# Side-chain changes in a minibinder against a Lentisphaerota release factor domain protein

The target was a prokaryotic-type class I peptide chain release factors domain-containing protein from Lentisphaerota, or possibly one domain of it.

Target sequence: MNQRNKWLSSTDEELFRSCRMQAFKASGHGGQKVNKTSSAVRIVHEPSGIEATSSETRSQHENRHHALKKLRMKIALEIRSEEKSAIDNFQISMSNPAYPLFVALLLDELHRFGFRLAESAKSLGLSTGQLVRHLERDPELWQKVNSERKTNGLKQLLKN

Starting 63-residue minibinder: QPKLSVEDMPPELKEKLKQAKTFDELLEVYVEFREQGNKGMNYEEFVKQARKYVPEAFRKRLQ

Predicted structure:
């Protein structure tokens, strides 16, 4: 298993061993403080240098969990692999801890075929419509795919 | 502190970069570059600088 996939398939405890965390007091929009405690977190994944923050709750523990998910998504969006890995669950929900790995594997296949949907979907064993539905439900993934399609000279995908 | 460029990396690591044929090999070089203390360059910037050192066939895939 390549290094990216090891990171994305690891538990929170395993991934966090390679991270540094800073707690801080978050400000709301307009400079207002969210709370009086340092519950906001910034994590840095030392091997990749990728960072994520969360100030979504008053709990540092919950914010660490949220930040680790954001970190996994950033890894999935930013780091490609040519290693072919089978996707064994196309019914995965976005809340599943394995969702960032699913995103990474979708993007690898898209990248292999220049972000052309028909070829990518065929290689994944999906119809084009099924592939589009996986992309549409995730705004970050949708934006990433359209950005890459633009770089490849392709028409942007439109939602209804 | 000054940020080291990919051009300034140690010769052994630069040779690994020149022979990197896959994203996985490129990532290994980047992780090692960071382990040596070079933490001012993120992955996106590293890949941009690395393009001119990797083999031609792989360079086309870094876009």
């Amino acid at each position: 298993m390549n290094q990216r996939n090891k990171w994305l398939s690891s538990t929170d405890e395993e991934l966090f061993r390679s991270c540094r965390m800073q707690a801080f007091k978050a400000s709301g929009h307009g400079g207002q403080k969210v709370n009086k405690t340092s519950s906001a977190v910034r994590i840095v994944h030392e091997p990749s240098g990728i960072e994520a923050t969360s100030s979504e709750t008053r709990s540092q523990h919950e914010n660490r969990h949220h930040a680790l998910k954001k970190l996994r998504m950033k890894i999935a969006l930013e780091i490609r692999s040519e290693e072919k890995s089978a996707i064994d669950n196309f019914q995965i929900s976005m809340s599943n801890p394995a969702y960032p790995l699913f995103v990474a594997l979708l993007l690898d296949e898209l990248h292999r075929f220049g972000f052309r949907l028909a070829e990518s979907a065929k290689s994944l064993g999906l119809s084009t419509g099924q592939l589009v539905r996986h992309l549409e439900r995730d705004p970050e993934l949708w934006q990433k795919v359209n950005s890459e399609r633009k770089t490849n000279g392709l028409k942007q995908l439109l939602k209804n | 502190q000054p940020k080291l460029s990919v051009e300034d990396m140690p010769p052994e690591l630069k040779e690994k970069l020149k022979q990197a044929k896959t994203f996985d090999e490129l990532l290994e070089v980047y992780v090692e570059f960071r382990e040596q203390g070079n933490k001012g360059m993120n992955y996106e910037e590293f890949v941009k600088q690395a393009r001119k050192y990797v083999p031609e066939a792989f360079r086309k895939r870094l876009q």

The site spanned the target's N-terminal region around Trp7, a loop and adjoining strand from Glu46 to Gly49, the stretch from Ile79 to Glu82, and His111. The binder's second helix supplied most of the starting contacts, with others from a loop and the third and fourth helices. All structures and binding outcomes here were predicted by computer, not measured. Each variant was compared with the baseline, the best design up to that point.

1. T22E/R34K/Q63N lowered predicted affinity sharply, and the variant could not be placed reliably on the target. Binder Arg34 had formed a salt bridge and a backbone hydrogen bond with target Glu46 while lying against Ser48 and Gly49. Lysine keeps the charge but lacks the broad guanidinium group that may support this arrangement. Binder Thr22 and Gln63 had only grazed the target, though their changes could also have contributed.

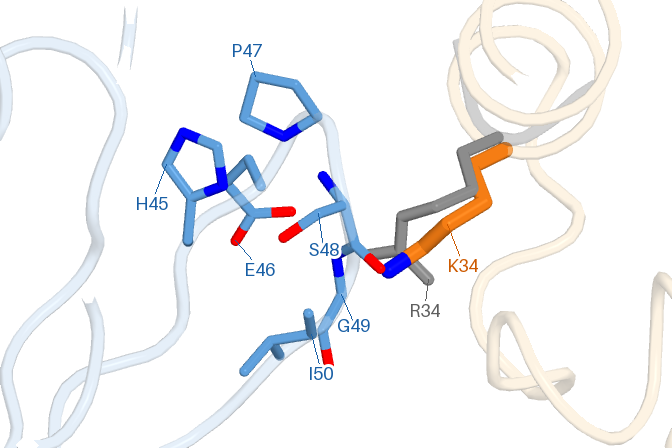
R34K near target Glu46, Ser48 and Gly49, with the variant overlaid on the baseline pose, the old side chain gray, the new one orange and target residues blue. Throughout, dashed lines are the polar contacts of just the one model drawn; the discussion ignores those that don't recur across predictions.

2. Y30S/V31H/Y43F was predicted to diminish binding greatly and left the pose uncertain. Binder Tyr30 had hydrogen-bonded to the backbone of target Ser48, Val31 had rested on target Trp7 and Pro47, and Tyr43 on target Ile79. A larger, polar histidine may have suited the nonpolar Trp7 surface poorly, but its effect could not be separated from those of the tyrosine changes.

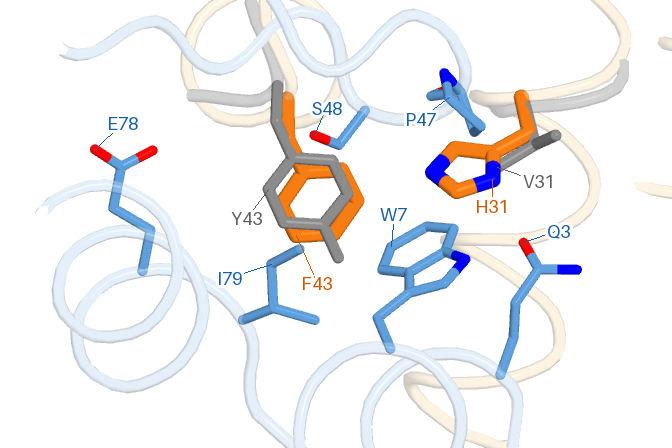
V31H and Y43F overlaid on the baseline pose, near target Trp7, Pro47, Ser48 and Ile79.

3. With R34P/F58Q, predicted affinity fell steeply. The binder adopted a different pose, in which neither new residue kept a lasting contact. Proline removed the charge that had paired binder Arg34 with target Glu46 and, lacking a backbone NH, may have distorted the second helix. Binder Phe58 had only brushed target Glu82.

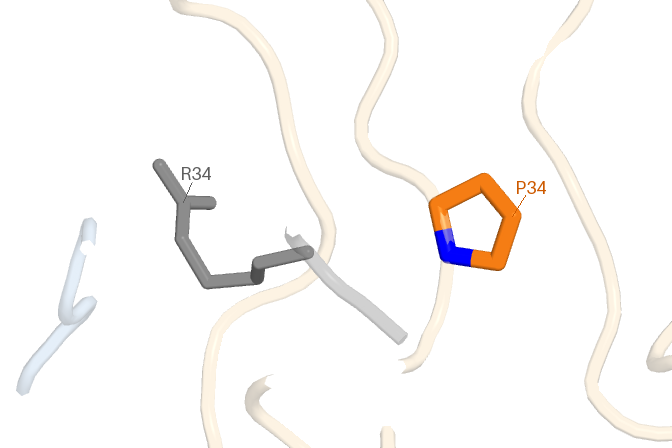
R34P, with the baseline binder overlaid on the variant's pose and no target residue near enough to be drawn.

4. Predicted affinity was much lower for F58N/R61H, which had no dependable pose. Binder Arg61 had lain against target Glu82 and formed a salt bridge with it, a role that a shorter, mostly neutral histidine would probably fill poorly. Replacing Phe58 with a small polar residue may also have disturbed the binder's own packing.

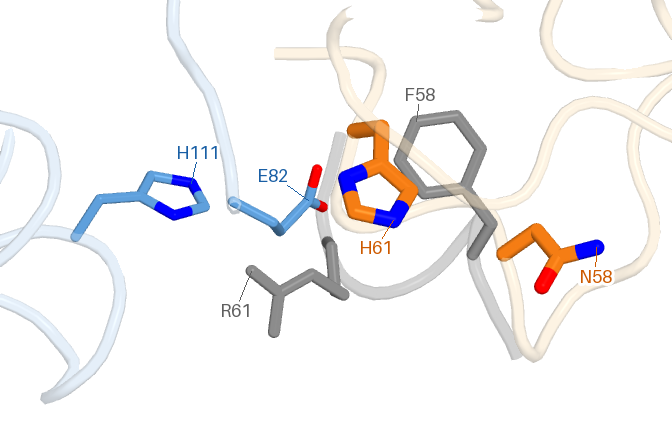
R61H and F58N overlaid on the baseline pose, beside target Glu82 and His111.

5. F23M/Y43L/R61Y produced a large fall in predicted affinity. Binder Met23 kept the backbone hydrogen bond and packing with target Glu82, but lost the contacts that Phe23 had made with target Arg80 and His111. Binder Leu43 still met target Ile79, whereas Tyr61 gave up the Glu82 salt bridge and scarcely reached that residue. The losses suggested that both the flat ring at 23 and the charge at 61 were useful.

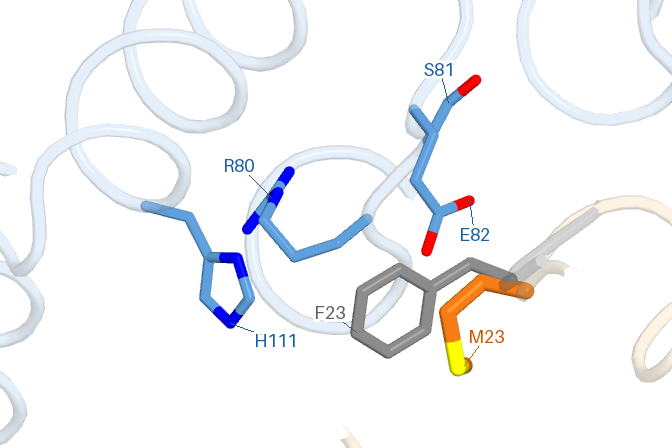
F23M beside target Arg80, Ser81, Glu82 and His111.

6. For T22V/R34L, predicted affinity dropped markedly, and no clear binding position emerged. Leucine could offer target Glu46 neither the charge nor the side-chain hydrogen bond of binder Arg34, which was the likelier cause. Valine removed a hydroxyl from binder position 22, at the fringe of the contact with target Glu82.

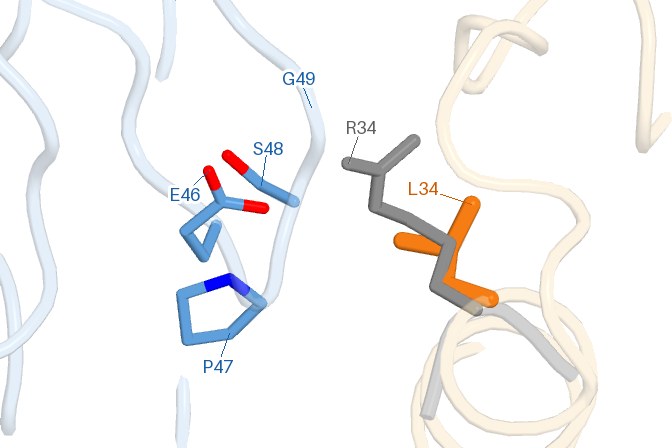
R34L overlaid on the baseline pose, next to target Glu46, Pro47, Ser48 and Gly49.

7. F23E/D24E was predicted to diminish binding severely, with no reliable pose. Glutamate replaced the binder ring that had lain against target Arg80, Glu82 and His111, plausibly trading packing for repulsion from Glu82. Binder Asp24 had touched target Asn2 and hydrogen-bonded to Ser81. Lengthening it preserved a negative charge already close to target Glu83.

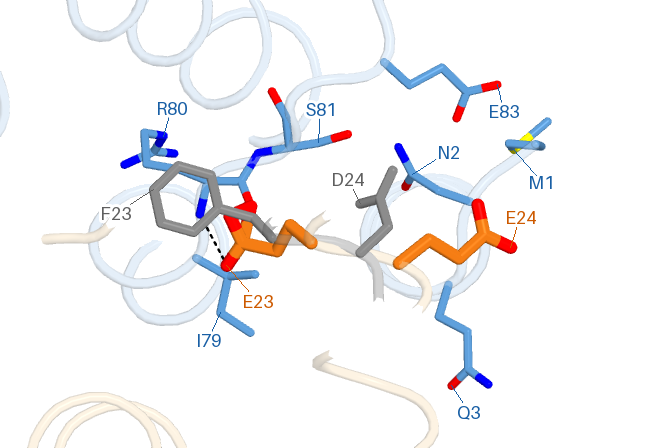
F23E and D24E near target Asn2, Arg80, Ser81 and Glu83.

8. Predicted affinity fell far below the baseline with D24S/R34K/R61Q, and the binder's placement was uncertain. Serine removed the like-charge pairing of binder Asp24 with target Glu83, but any benefit was not apparent. Glutamine could not reproduce the salt bridge from binder Arg61 to target Glu82, and lysine altered the group facing target Glu46, so separate parts of the interface were probably disturbed together.

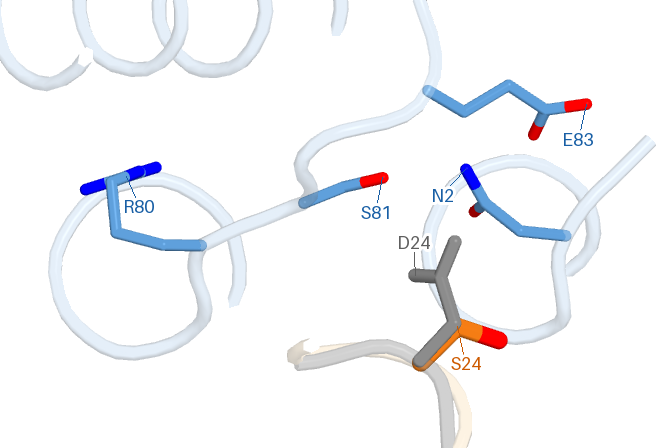
D24S overlaid on the baseline pose, near target Asn2, Ser81 and Glu83.

9. D24E/L27Q/Y43W gave much lower predicted affinity and no trustworthy pose. Binder Leu27 had packed against target Trp7 and Ile79, a hydrophobic surface where a glutamine amide would be hard to accommodate. Tryptophan at binder position 43 may have crowded the same Ile79, while the longer Glu24 may have shifted the hydrogen bond to target Ser81.

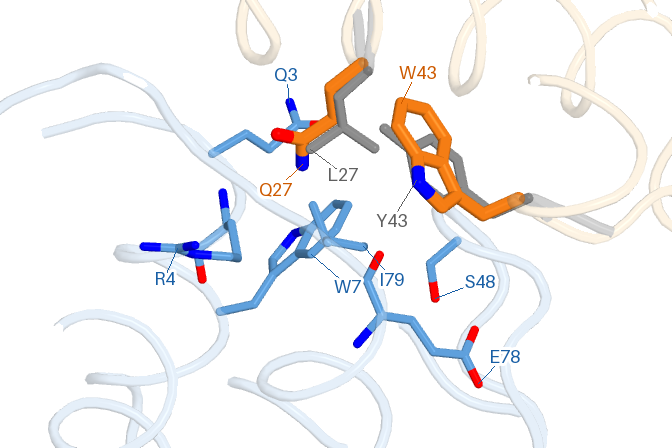
L27Q and Y43W overlaid on the baseline pose, around target Trp7, Ser48 and Ile79.

10. With D24L/R34K/F58Y, predicted affinity was far lower and the pose unresolved. Leucine had no polar side-chain group to stand in for binder Asp24 beside target Asn2 and Ser81, and tyrosine added a hydroxyl at the marginal contact with target Glu82. R34K had now appeared repeatedly in unfavorable variants, though never alone.

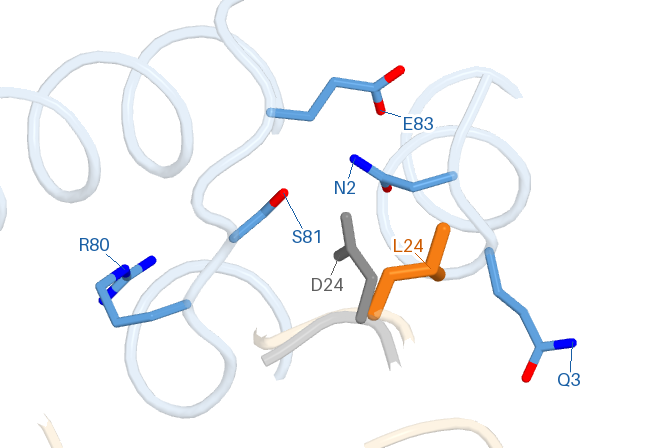
D24L overlaid on the baseline pose, near target Asn2, Ser81 and Glu83.

11. V31I/N42K/K60R raised predicted affinity and became the baseline. Binder Asn42 had made no lasting contact, but Lys42 formed a salt bridge with target Glu51 and a hydrogen bond to the backbone of Gly49. Binder Ile31 kept the valine's contacts with target Trp7 and Pro47 while adding nonpolar bulk, and position 60 stayed off the interface. The lysine's reach to the target strand was the most evident explanation, although it was not tested separately.

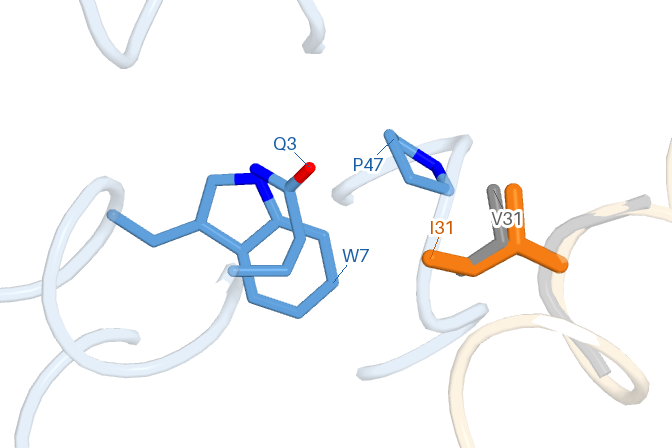
V31I beside target Gln3, Trp7 and Pro47.

12. D24Y/R34L sent predicted affinity sharply down, and the binder moved to another pose. Binder Tyr24 lay against target Met1 and Ser9 instead of Asn2 and Ser81. Binder Leu34 had left the Glu46 loop and only skimmed target Asp88. Losing the arginine's salt bridge and adding a bulky ring at 24 may together have dislodged the second helix.

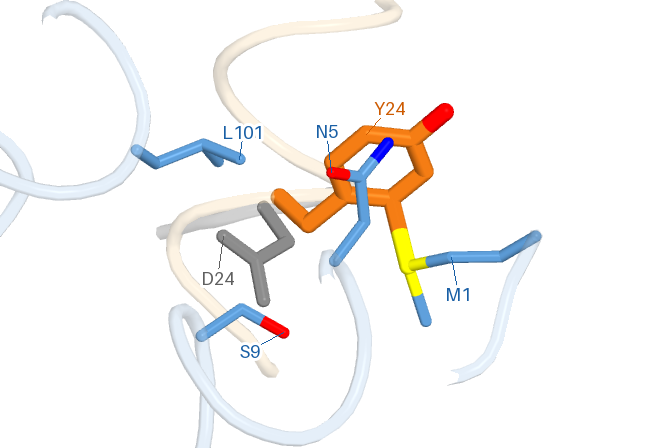
D24Y near target Met1, Asn5 and Ser9, with the baseline binder overlaid on the variant's pose.

13. For I31V/R34K/Q63L, predicted affinity was much lower, with no well-defined pose. Valine at binder position 31 had already sat against target Trp7 and Pro47 in the starting design, so the reversion seemed an unlikely sole cause. Suspicion again fell on lysine opposite target Glu46, although binder Gln63 had by now packed against target Thr151 and its replacement may also have mattered.

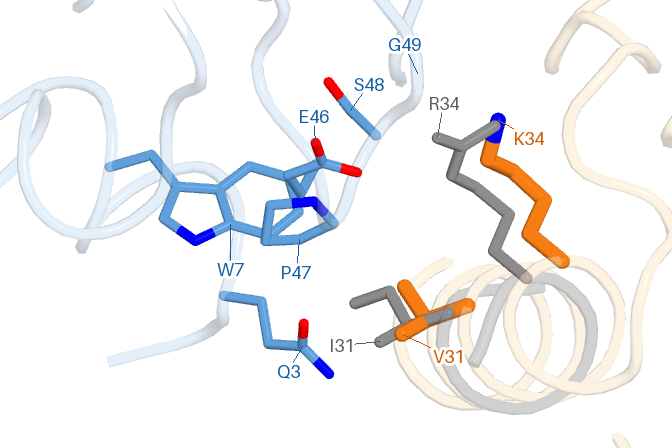
R34K and I31V near target Trp7, Glu46, Pro47 and Ser48.

14. L27I/R61L/Q63F was predicted to diminish binding strongly, and the complex was poorly determined. Binder Arg61, which in this baseline also made a backbone hydrogen bond with target His111, lost the charge needed for its Glu82 salt bridge. Isoleucine kept binder position 27 hydrophobic, but branches closer to the backbone and may have fitted target Trp7 and Ile79 less well. Phenylalanine added bulk where binder Gln63 had met target Thr151.

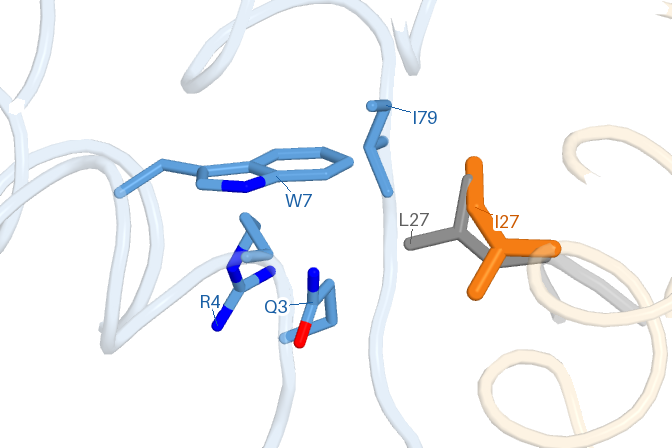
L27I beside target Gln3, Trp7 and Ile79.

15. Predicted affinity rose with L4P/E44L, and both changes were carried forward. Binder Glu44 had no persistent contact, whereas Leu44 packed against target Glu78. Leucine could plausibly cover the nonpolar stem of that glutamate without bringing another negative charge near it. Binder position 4 remained clear of the target, so any contribution from proline was presumably indirect.

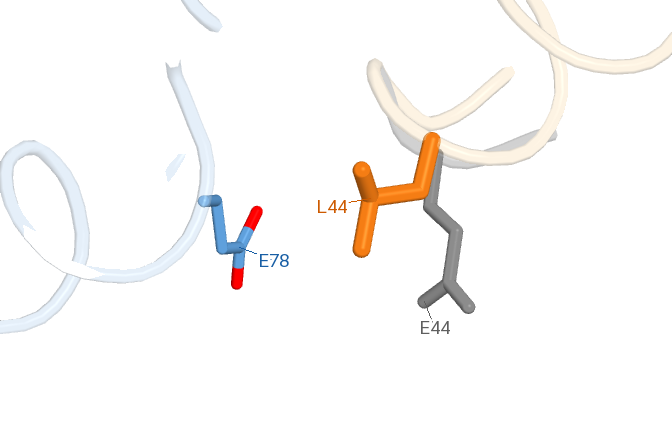
E44L beside target Glu78.

16. D24P/Y30R/K39E caused a steep decline in predicted affinity and left no credible pose. Binder Lys39 had formed a salt bridge with target Glu46, so reversing its charge probably turned attraction into repulsion. Proline removed the polar side chain near target Ser81, and arginine introduced a long, charged group where binder Tyr30 had met target Ser48.

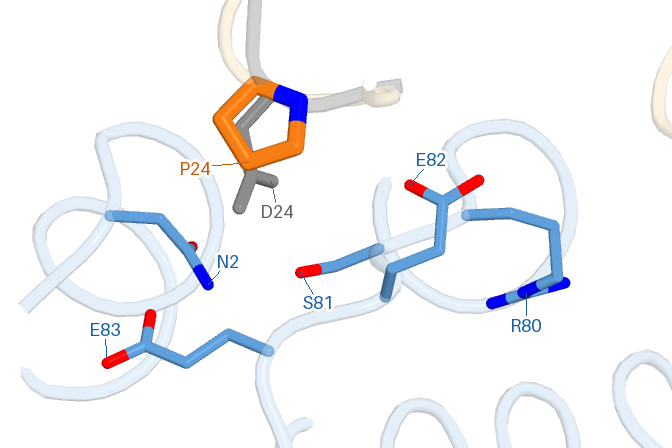
D24P overlaid on the baseline pose, near target Asn2, Ser81 and Glu83.

17. With D24E/L27Y, predicted affinity fell greatly and the binder could not be positioned with confidence. Binder Leu27 had nestled against target Gln3, Trp7 and Ile79, where tyrosine may have been too large. Every replacement of Leu27 had fared poorly, but so had every variant carrying D24E near target Ser81 and Glu83, leaving the cause open.

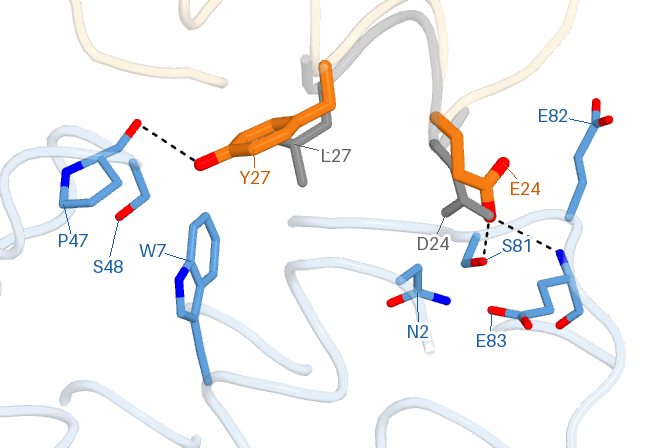
D24E and L27Y near target Asn2, Trp7, Pro47 and Ser81.

18. E28Q/Y30A was predicted to boost binding and became the baseline. Binder Ala30 gave up the tyrosine's packing and hydrogen bond with target Ser48 and only grazed Pro47. Binder Tyr43 now packed on Ser48 and formed a backbone-to-backbone hydrogen bond with it, and Lys42 packed on target Gly49, while Asp24 lost its packing on target Asn2. Removing the ring may have let the binder's 42–43 segment approach the target more closely. Binder Gln28, like the glutamate before it, hardly reached target Gln3, though the lost charge may have contributed.

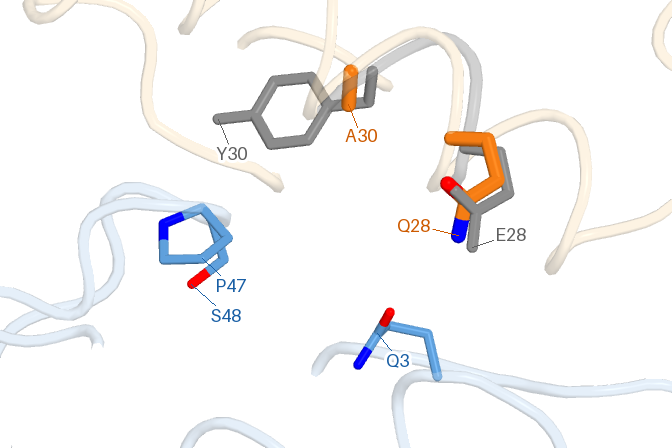
Y30A and E28Q near target Gln3, Pro47 and Ser48.

The best design overall carried L4P/E28Q/Y30A/V31I/N42K/E44L/K60R. Its predicted affinity was far higher than that of the starting design, and its interface was modelled with confidence.

Final sequence: QPKPSVEDMPPELKEKLKQAKTFDELLQVAIEFREQGNKGMKYLEFVKQARKYVPEAFRRRLQ

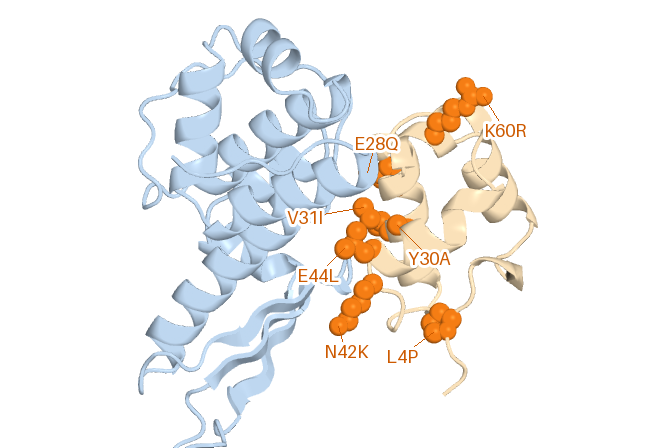
The whole final complex, with the target pale blue, the binder pale orange and the side chains that differ from the start as orange spheres.

The predictions favored a binder with a hydrophobic center and positive charges around it. At the center, binder Leu27 and Ile31 covered target Trp7, along with Ile79 and Pro47 respectively. Binder Phe23 laid an aromatic ring against target Arg80, Glu82 and His111. Binder Tyr43 lay along target Ser48, Ile50, Glu78 and Ile79, with nonpolar Leu44 also on Glu78. Around them, binder Arg34 paired with target Glu46, Lys42 with target Glu51, and Arg61 with target Glu82. Alanine at binder position 30 was compatible with backbone pairing between binder Tyr43 and target Ser48, so a large side chain there was not required.

The predictions disfavored variants that replaced either interface arginine, even with lysine at 34, put polar or bulky aromatic residues against target Trp7, or placed acidic residues opposite target Glu46 or Glu82. Variants replacing binder Asp24 also fared poorly, although it was not among the final design's main contacts. Because every variant combined changes, these preferences remain inferences about individual positions.